# Editing an antibody against a WYL domain-containing protein

The target is a WYL domain-containing protein from Erythrobacteraceae.

Target sequence: MQHQSSFEFVQAVLGEAMRERTMVSATYNSSPLKLAPHQIVLRNNAFYLGAVNPNKSRRVDEDPALGYFKIDGLSEIALTGENFEPIPAEACAPVREGDQVIVALD

Starting antibody Fv, numbered sequentially along each chain: VH: QVQLQQSGPRLVRPSQTLSLTCAISGDSITSFLNTWNWIRQSPSRGLEWLGYTYYILSWGNDYAVSVKSRITVNPDTSRNQFTLQLNSVTPEDTALYYCARKKDRPSFAYWGQGTLVTVSS VL: QSALTQPASVSGSPGQSITISCTGTSSDTRSIPIISWYQQHPDKAPKVLLYYVKRRSSGVSSRFSGSKSGNTASLTISGLQAEDQADYHCSSLTRNGHTVFGGGTKLTVL

The predicted pose of the binder on its target:
Amino acid sequence: MQHQSSFEFVQAVLGEAMRERTMVSATYNSSPLKLAPHQIVLRNNAFYLGAVNPNKSRRVDEDPALGYFKIDGLSEIALTGENFEPIPAEACAPVREGDQVIVALD
Amino acid sequence: QVQLQQSGPRLVRPSQTLSLTCAISGDSITSFLNTWNWIRQSPSRGLEWLGYTYYILSWGNDYAVSVKSRITVNPDTSRNQFTLQLNSVTPEDTALYYCARKKDRPSFAYWGQGTLVTVSS
Amino acid sequence: QSALTQPASVSGSPGQSITISCTGTSSDTRSIPIISWYQQHPDKAPKVLLYYVKRRSSGVSSRFSGSKSGNTASLTISGLQAEDQADYHCSSLTRNGHTVFGGGTKLTVL
């Protein structure tokens, strides 16, 4: 059986996390993740979380960027006690035409 | 300024269906991220959330486990209102019924005026 | 029994501080970071005071503050005033999107 959290609960946790600059933990496609939430976008009639995954493998000269996680795929979302530093606002622009930013950092 | 105006009968006999209506002004029932809720209050159980309807990407609803088998909350976009139907009522359903709106914050900032419904023979 | 436990009553004298607790007692309420507080005067609908544990709703006095430690959230009212005499309710948003309320606390100002 699926144990997904409701959109209302996930949106409420993510809103608090963005406001407090707090990392969230979640399960996505059966994998545990810890994410720095930066925005929620509406894309093709689905909600996505734009977030930095600090554990993503990167080359030394590669800057952090947002990954996009379908909110329907996030479960067990929880606030952590770890803070994050946001990436620059210009790096947070949605990557696709037609995306609507619903919630964003400051 | 959002306002919620309730209407419906105040006396319902056991085994019948309790029906209440909440009319919305100052916002659309399809406005983004809104949930449209029913909450009741009695001396024995205090405040009790019953369920909601919402329009985020499509119409949806959810209900408290305690009433799930008997409750329906329906939107009516043409009248900008939503309804509560609670089937097979007993005297334990006697309560003050509120409709309430929640949006982007996890709190009920807007409430209807309340309707005291008595279930008795 | 409510999944959120509040004391049935508390009292205080004008100018004092009082604290009302709200403790999650079920798996649905123990680790939830989303707590709201409502004030309710007789014959009126509840009015939201705090959401997200400690954020004050618009127009709410800074005399109202909130905190959470473990499974217990607390509402603190400082500088108690006669008009603070009311019922106080906590609520939590569970993972499946349901709202649960505490049993309520009657505050008497002496």
């Amino acid at each position: 059986m699926q144990h997904q959290s409701s959109f209302e609960f996930v949106q409420a946790v993510l809103g608090e996390a963005m406001r407090e600059r707090t990392m969230v933990s979640a399960t996505y496609n059966s994998s545990p993740l810890k994410l720095a939430p930066h925005q929620i976008v509406l894309r093709n009639n689905a909600f996505y979380l734009g977030a930095v995954n600090p554990n993503k493998s990167r080359r030394v000269d590669e800057d952090p960027a947002l990954g996009y996680f379908k909110i329907d795929g996030l479960s067990e979302i929880a606030l952590t006690g770890e803070n994050f530093e946001p990436i620059p606002a210009e790096a947070c622009a949605p990557v696709r035409e037609g995306d609507q930013v619903i919630v964003a950092l400051d | 300024q959002v306002q919620l105006q309730q209407s419906g009968p105040r006396l319902v006999r056991p085994s019948q269906t309790l029906s209440l209506t909440c009319a919305i002004s100052g916002d659309s029932i399809t406005s983004f991220l809104n949930t449209w809720n029913w909450i009741r209050q009695s001396p024995s159980r205090g405040l009790e959330w019953l369920g909601y309807t919402y329009y985020i990407l499509s119409w949806g609803n959810d209900y408290a486990v305690s009433v799930k088998s008997r409750i329906t909350v329906n939107p009516d976009t043409s009248r900008n209102q939503f309804t509560l139907q609670l089937n097979s009522v007993t005297p334990e359903d006697t309560a003050l019924y509120y409709c309430a709106r929640k949006k982007d914050r996890p709190s009920f900032a807007y409430w209807g005026q309340g309707t005291l419904v008595t279930v008795s023979s | 029994q409510s999944a959120l436990t509040q004391p049935a009553s508390v009292s205080g004298s004008p100018g004092q501080s009082i604290t009302i607790s709200c403790t999650g007692t079920s798996s649905d309420t123990r680790s939830i970071p989303i707590i709201s507080w409502y004030q309710q005067h007789p014959d009126k609908a509840p009015k939201v005071l705090l959401y997200y544990v400690k954020r004050r709703s618009s127009g709410v006095s800074s005399r109202f503050s909130g905190s959470k430690s473990g499974n217990t959230a607390s509402l603190t009212i400082s500088g108690l005033q006669a008009e603070d005499q009311a019922d106080y309710h906590c609520s939590s948003l569970t993972r499946n999107g349901h709202t649960v309320f505490g049993g309520g606390t009657k505050l008497t100002v002496l």

All structures and outcomes here are computed predictions, with no laboratory measurements behind them.

## Trial 1

What does heavy F32I + light R55D do to the starting design?

Result: The pair is predicted to be helpful, and this variant becomes the parent sequence, the basis for further edits. Light Arg55 sits against target Arg19, positive against positive. Aspartate removes that repulsion, though it lies near target Glu16 and Glu20, and light Lys54 gains a salt bridge to target Glu20. Heavy Ile32 keeps the contact with target Phe47 but, in this model, loses target Ile102. Charge relief is a plausible cause, but neither edit is tested alone.

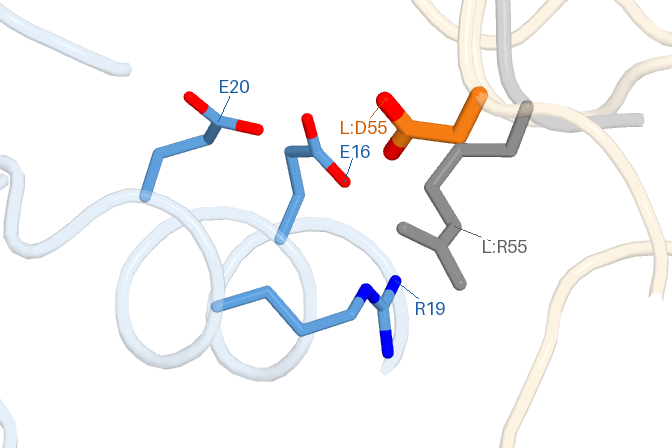
Light R55D near target Glu16, Arg19 and Glu20, with the old side chain gray, the new one orange and target residues blue. Each close-up shows one of several predicted models, with close polar atoms joined by dashes; only those that persist from model to model count as bonds in the text.

## Trial 2

How does heavy I56R fare in CDR-H2?

Result: It is predicted to be helpful and joins the parent sequence. The isoleucine rests against target Phe7 and Phe47. Arginine keeps both contacts and adds a salt bridge to target Glu8. Its long stem probably stands in for the hydrophobic side chain while its charged tip reaches the acid.

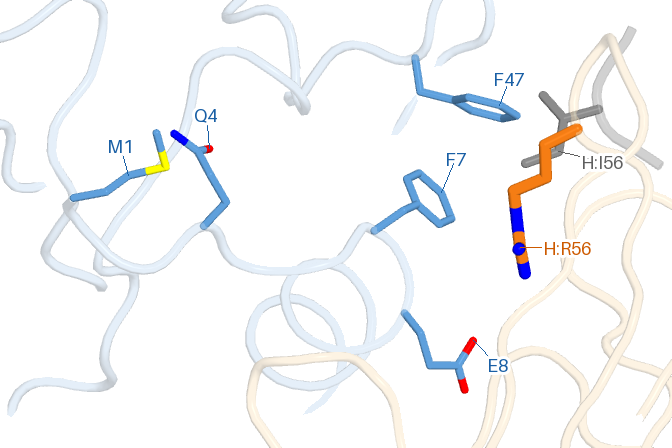
Heavy I56R with target Phe7, Glu8 and Phe47.

## Trial 3

What follows from light D55K + L93F?

Result: The combination is predicted to be very harmful and is dropped. In this model of the parent sequence, light Asp55 forms a salt bridge with target Arg19, which lysine only grazes. Light Leu93 packs against target Phe9, whereas phenylalanine makes just glancing contacts there. Heavy Leu33 and Arg56 also lose target Phe7. The charge reversal, an ill-fitting ring or both could be responsible.

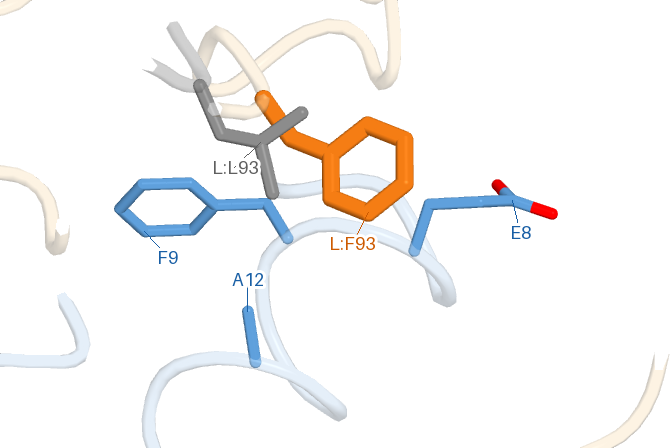
Light L93F with target Glu8, Phe9 and Ala12.

## Trial 4

What about light L93I on its own?

Result: This CDR-L3 edit is predicted to be harmless but brings no gain, so leucine stays. Isoleucine meets target Phe9 as leucine does, although light Tyr52 loses a hydrogen bond to the backbone of target Ala12. Either aliphatic shape seems to suit the aromatic ring.

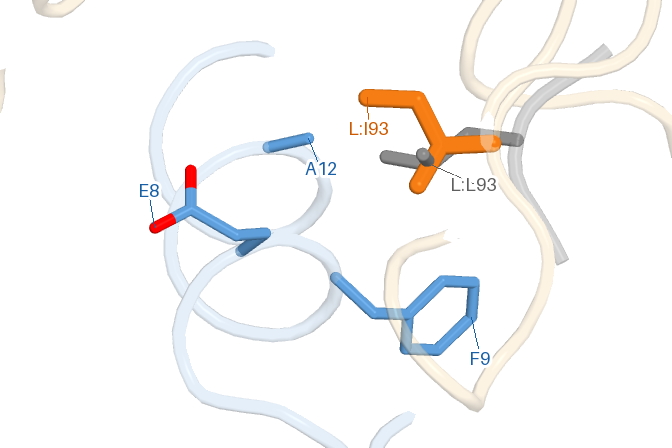
Light L93I beside target Glu8, Phe9 and Ala12.

## Trial 5

How does the design respond to heavy K103S in CDR-H3?

Result: The predicted effect is neutral, and the edit is not kept. Lysine only brushes target Gln11, and serine has no lasting contact, so there is probably little to lose here. Heavy Ile32 slips off target Ile102 without evident cost.

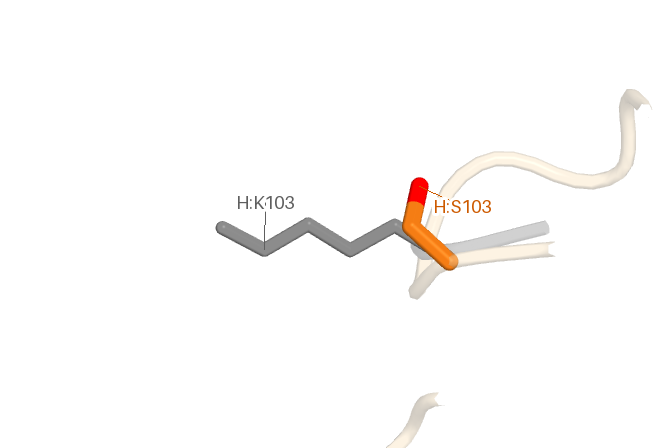
Heavy K103S, with no target residue near enough to draw.

## Trial 6

What does heavy K103Q do at the same position?

Result: Glutamine is also predicted to be harmless, and the parent sequence stands. It gives up the faint contact with target Gln11, while a few light-chain contacts rearrange. Together with serine, it suggests that this position needs neither length nor positive charge.

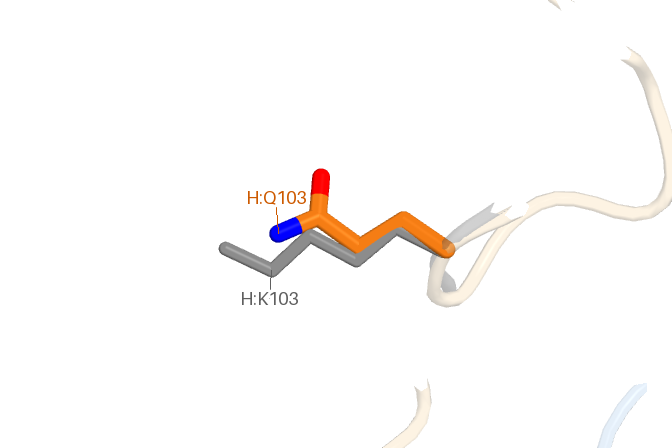
Heavy K103Q, with no target residue in drawing range.

## Trial 7

What happens with heavy L57G + light R95D?

Result: Together they are predicted to be harmful, and neither is kept. Glycine gives up the packing of heavy Leu57 against target Leu42 and Asn45. Light Asp95 retains the backbone hydrogen bonds to target Ser6 and gains a bond to target His3, but loses arginine's contact with target Phe9 and its bonds to target Ser5 and Ile77. Both edits shorten a side chain that lies against the target, so either could explain the decline.

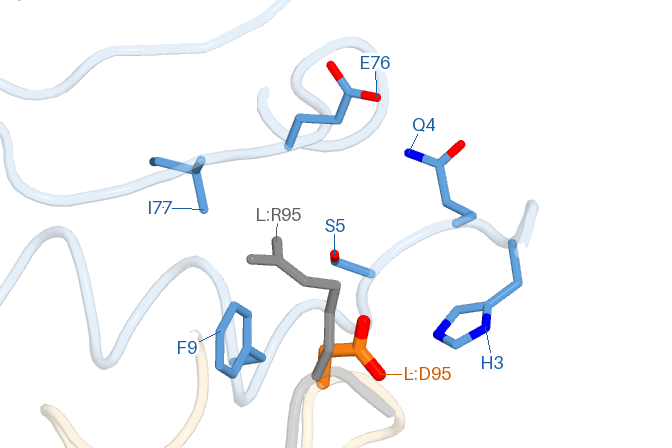
Light R95D with target His3, Ser5, Phe9 and Ile77.

## Trial 8

What is the effect of light T94R in CDR-L3?

Result: The edit is predicted to be helpful and enters the parent sequence. Threonine and arginine both merely skim target Phe9, so direct contact does not explain the gain. Elsewhere, heavy Leu33, Arg105 and Pro106 pick up target Gln11, Arg19 and Ala12 respectively, while light Ile34 and Tyr52 lose contacts around target Ala12. The antibody may be settling differently on the target helix.

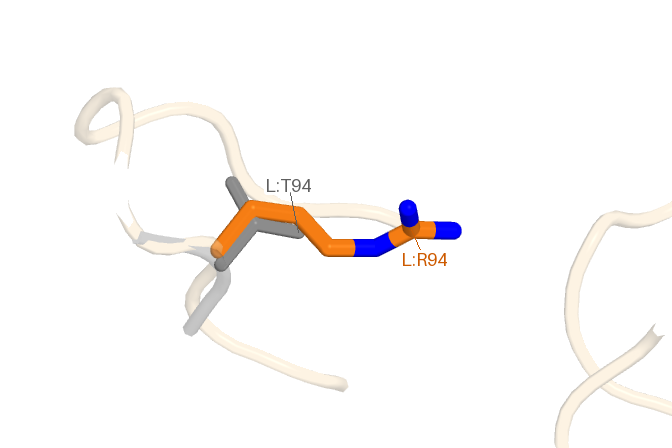
Light T94R, with no target residue close enough to show.

## Trial 9

How does heavy Y54L in CDR-H2 turn out?

Result: It is predicted to be harmful, so tyrosine remains. Neither side chain does more than graze target Glu8. However, heavy Thr35 loses its contact with that glutamate, and the backbone hydrogen bond to target Gln11 passes from heavy Asp104 to heavy Lys103. The ring may help position its neighbours.

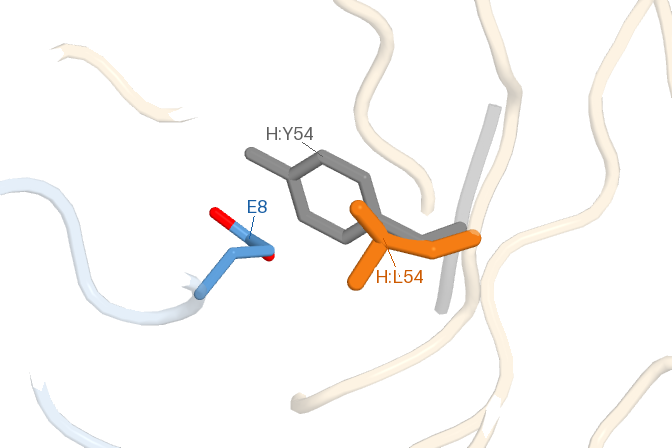
Heavy Y54L near target Glu8.

## Trial 10

What comes of heavy I32Y + light R95E?

Result: The pair is predicted to be harmless, with no advantage to carry forward. Heavy Tyr32 adds target Leu42 to the existing contacts with target Phe47 and Ile102. Light Glu95 reproduces arginine's contacts with target Ser5, Ser6 and Phe9 despite the opposite charge, which suggests that backbone and reach count for more than charge there.

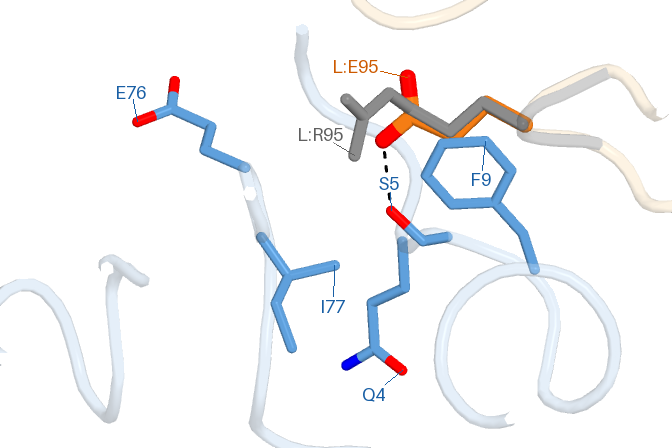
Light R95E with target Ser5, Phe9 and Glu76.

## Trial 11

Where does light R94N leave the design?

Result: Asparagine is predicted to be harmful and is set aside. Like arginine, it hardly reaches target Phe9, but the antibody shifts on the target. Heavy Leu33 leaves target Gln11 and heavy Arg105 leaves target Arg19, while light Ile34 and Tyr52 gain contacts. This partly undoes the rearrangement of trial 8, pointing to an indirect effect.

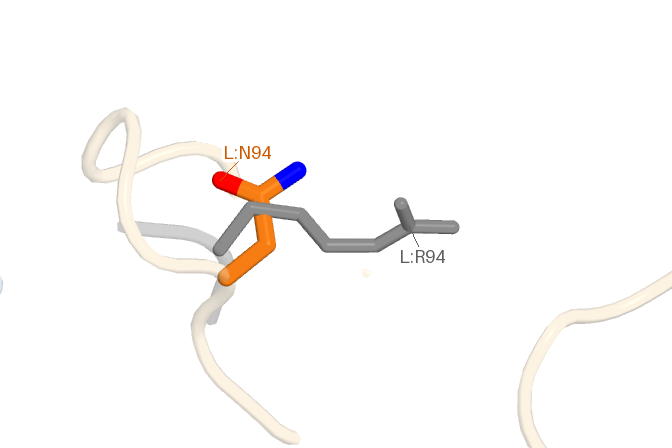
Light R94N, with no target residue near enough to appear.

## Trial 12

How does light R94L compare with the parent sequence?

Result: Leucine is predicted to be harmless, about level with arginine, which stays. It lightly touches target Ser6 as well as Phe9, and other contacts hold. Positive charge therefore seems unnecessary. Arginine and leucine may both benefit from a longer hydrocarbon portion than threonine or asparagine offers.

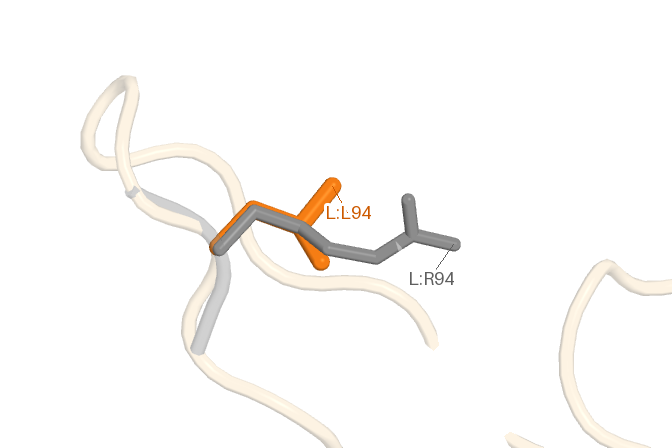
Light R94L, with no target residue within drawing distance.

## Trial 13

What does heavy R56L do?

Result: This edit is predicted to be very harmful and is discarded. Leucine still lies against target Phe7 and Phe47, but the salt bridge to target Glu8 disappears. The pose moves, and heavy Thr35, heavy Arg105 and light Pro33 lose contacts. Since isoleucine and leucine both trail arginine, the charge pair is the likely difference.

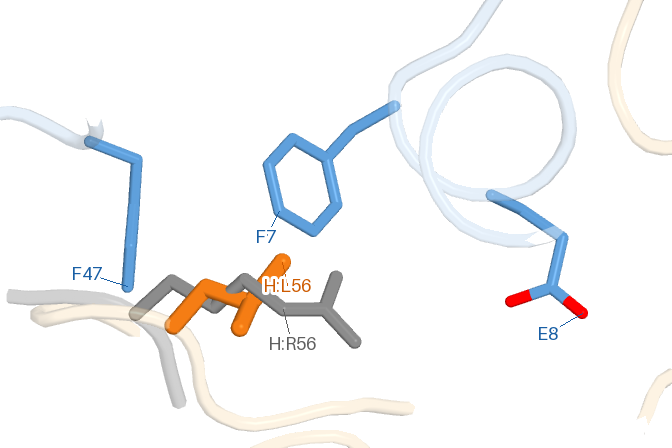
Heavy R56L with target Phe7, Glu8 and Phe47.

## Trial 14

What is the outcome of light N96Q in CDR-L3?

Result: Although conservative, the edit is predicted to be harmful, and asparagine is retained. Both amides only skim target Ser6, leaving no local explanation. Heavy Leu33, heavy Arg105 and light Pro33 lose contacts while light Ile34 and Tyr52 gain some, so the extra length may alter how the antibody sits.

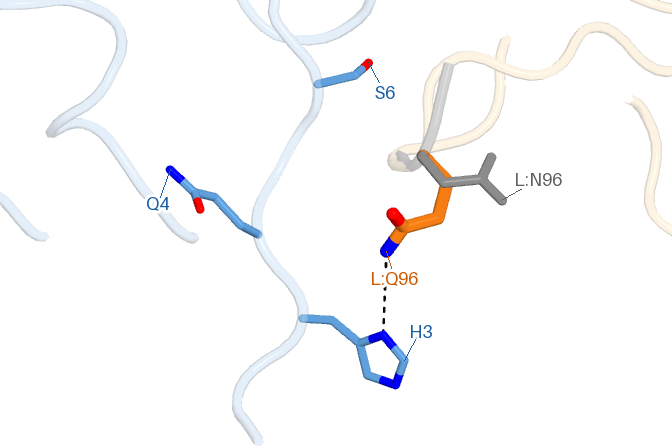
Light N96Q near target His3, Gln4 and Ser6.

## Trial 15

How does light R95K fare?

Result: The prediction is neutral, leaving the parent sequence as it is. Lysine keeps the backbone hydrogen bonds to target Ser6 and the packing against target Phe9. Arginine's contacts with target Ser5 go, as does that of heavy Leu33 with target Gln11, so these appear dispensable.

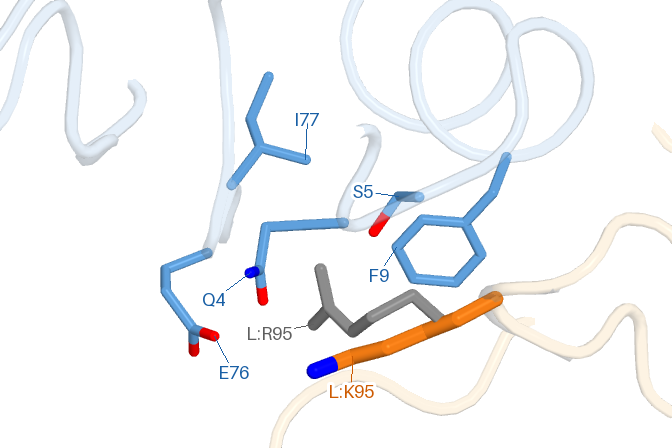
Light R95K beside target Ser5, Phe9 and Glu76.

## Trial 16

What does heavy I32Y in CDR-H1 do alone?

Result: It is predicted to be harmless but no improvement, and isoleucine stays. Tyrosine again covers target Leu42 in addition to Phe47 and Ile102. This hydrophobic patch seems to accept a larger side chain without rewarding it.

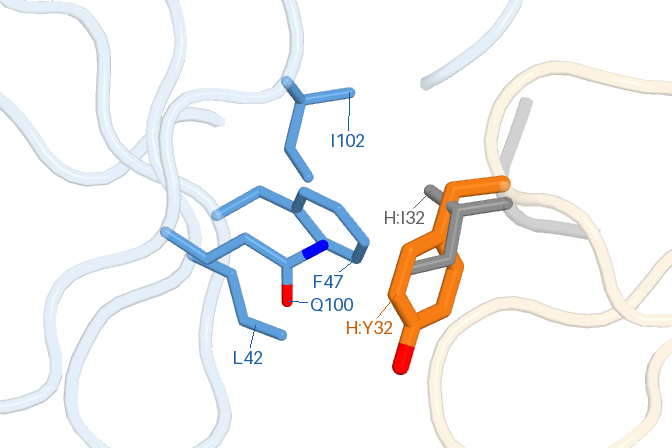
Heavy I32Y with target Leu42, Phe47 and Ile102.

## Trial 17

What follows from heavy D104Y in CDR-H3?

Result: Tyrosine here is predicted to be very harmful and is not adopted. The backbone hydrogen bond to target Gln11 survives. However, heavy Arg105 loses target Arg19, light Pro33 loses target Phe9, and light Tyr52 trades target Val13 for Ala12 and Gly15. A small acid may support this otherwise basic loop in a way a bulky ring cannot.

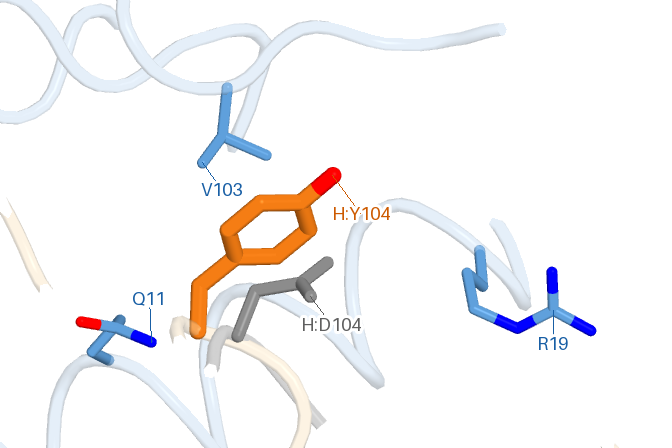
Heavy D104Y with target Gln11, Arg19 and Val103.

## Trial 18

What happens with light K54Y in CDR-L2?

Result: The edit is predicted to be harmless, with no gain, so lysine remains. Tyrosine gives up the salt bridge to target Glu20 and only brushes that residue and target Glu16, while light Arg95 gains contact with target Glu76. The bridge may be worth little, as is common for charge pairs exposed to water.

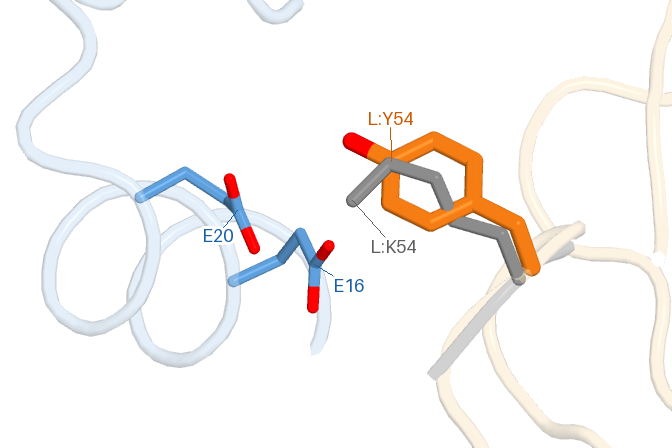
Light K54Y near target Glu16 and Glu20.

## Which design comes out best?

The best design carries heavy F32I + I56R and light R55D + T94R, and it is predicted to be far better than the start.

Final sequence: VH: QVQLQQSGPRLVRPSQTLSLTCAISGDSITSILNTWNWIRQSPSRGLEWLGYTYYRLSWGNDYAVSVKSRITVNPDTSRNQFTLQLNSVTPEDTALYYCARKKDRPSFAYWGQGTLVTVSS VL: QSALTQPASVSGSPGQSITISCTGTSSDTRSIPIISWYQQHPDKAPKVLLYYVKDRSSGVSSRFSGSKSGNTASLTISGLQAEDQADYHCSSLRRNGHTVFGGGTKLTVL

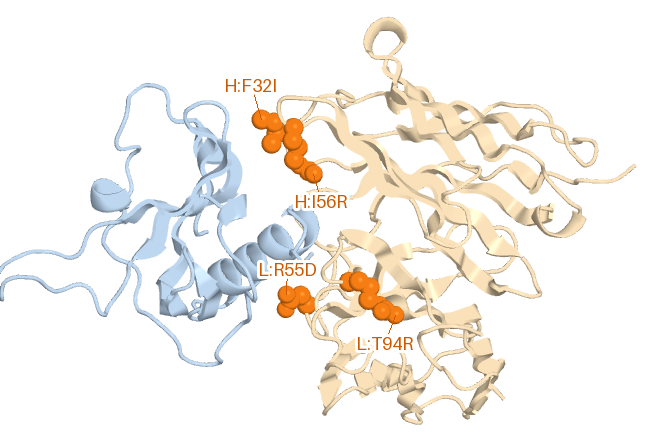
The final complex, with the target pale blue, the binder pale orange and side chains that differ from the start as orange spheres.

## What does this target want from a binder?

The predictions most clearly favor arginine at heavy 56, where it lies across target Phe7 and Phe47 and pairs with target Glu8, an acid also held by heavy Tyr52. Around it, heavy Ile32, Leu33 and Leu57 cover the hydrophobic surface of target Phe7, Leu42, Phe47 and Ile102, with tyrosine equally acceptable at heavy 32.

On the light chain, they favor nonpolar packing against target Phe9 from Pro33, Ile34 and a leucine or isoleucine at 93. The backbones of light 95 and Gly97 bond to target Ser6, and long side chains of either charge fit at light 95. Arginine or leucine is preferred at light 94. Near target Arg19, aspartate at light 55 appears preferable to a basic residue, though that rests on paired edits.

The predictions argue against a purely aliphatic side chain at heavy 56, threonine or asparagine at light 94, and the combinations light D55K + L93F and heavy L57G + light R95D. Heavy 103 and light 54 tolerate the edits tried, but sparse side-chain contact does not guarantee such freedom: the predictions favor keeping heavy Tyr54, heavy Asp104 and light Asn96.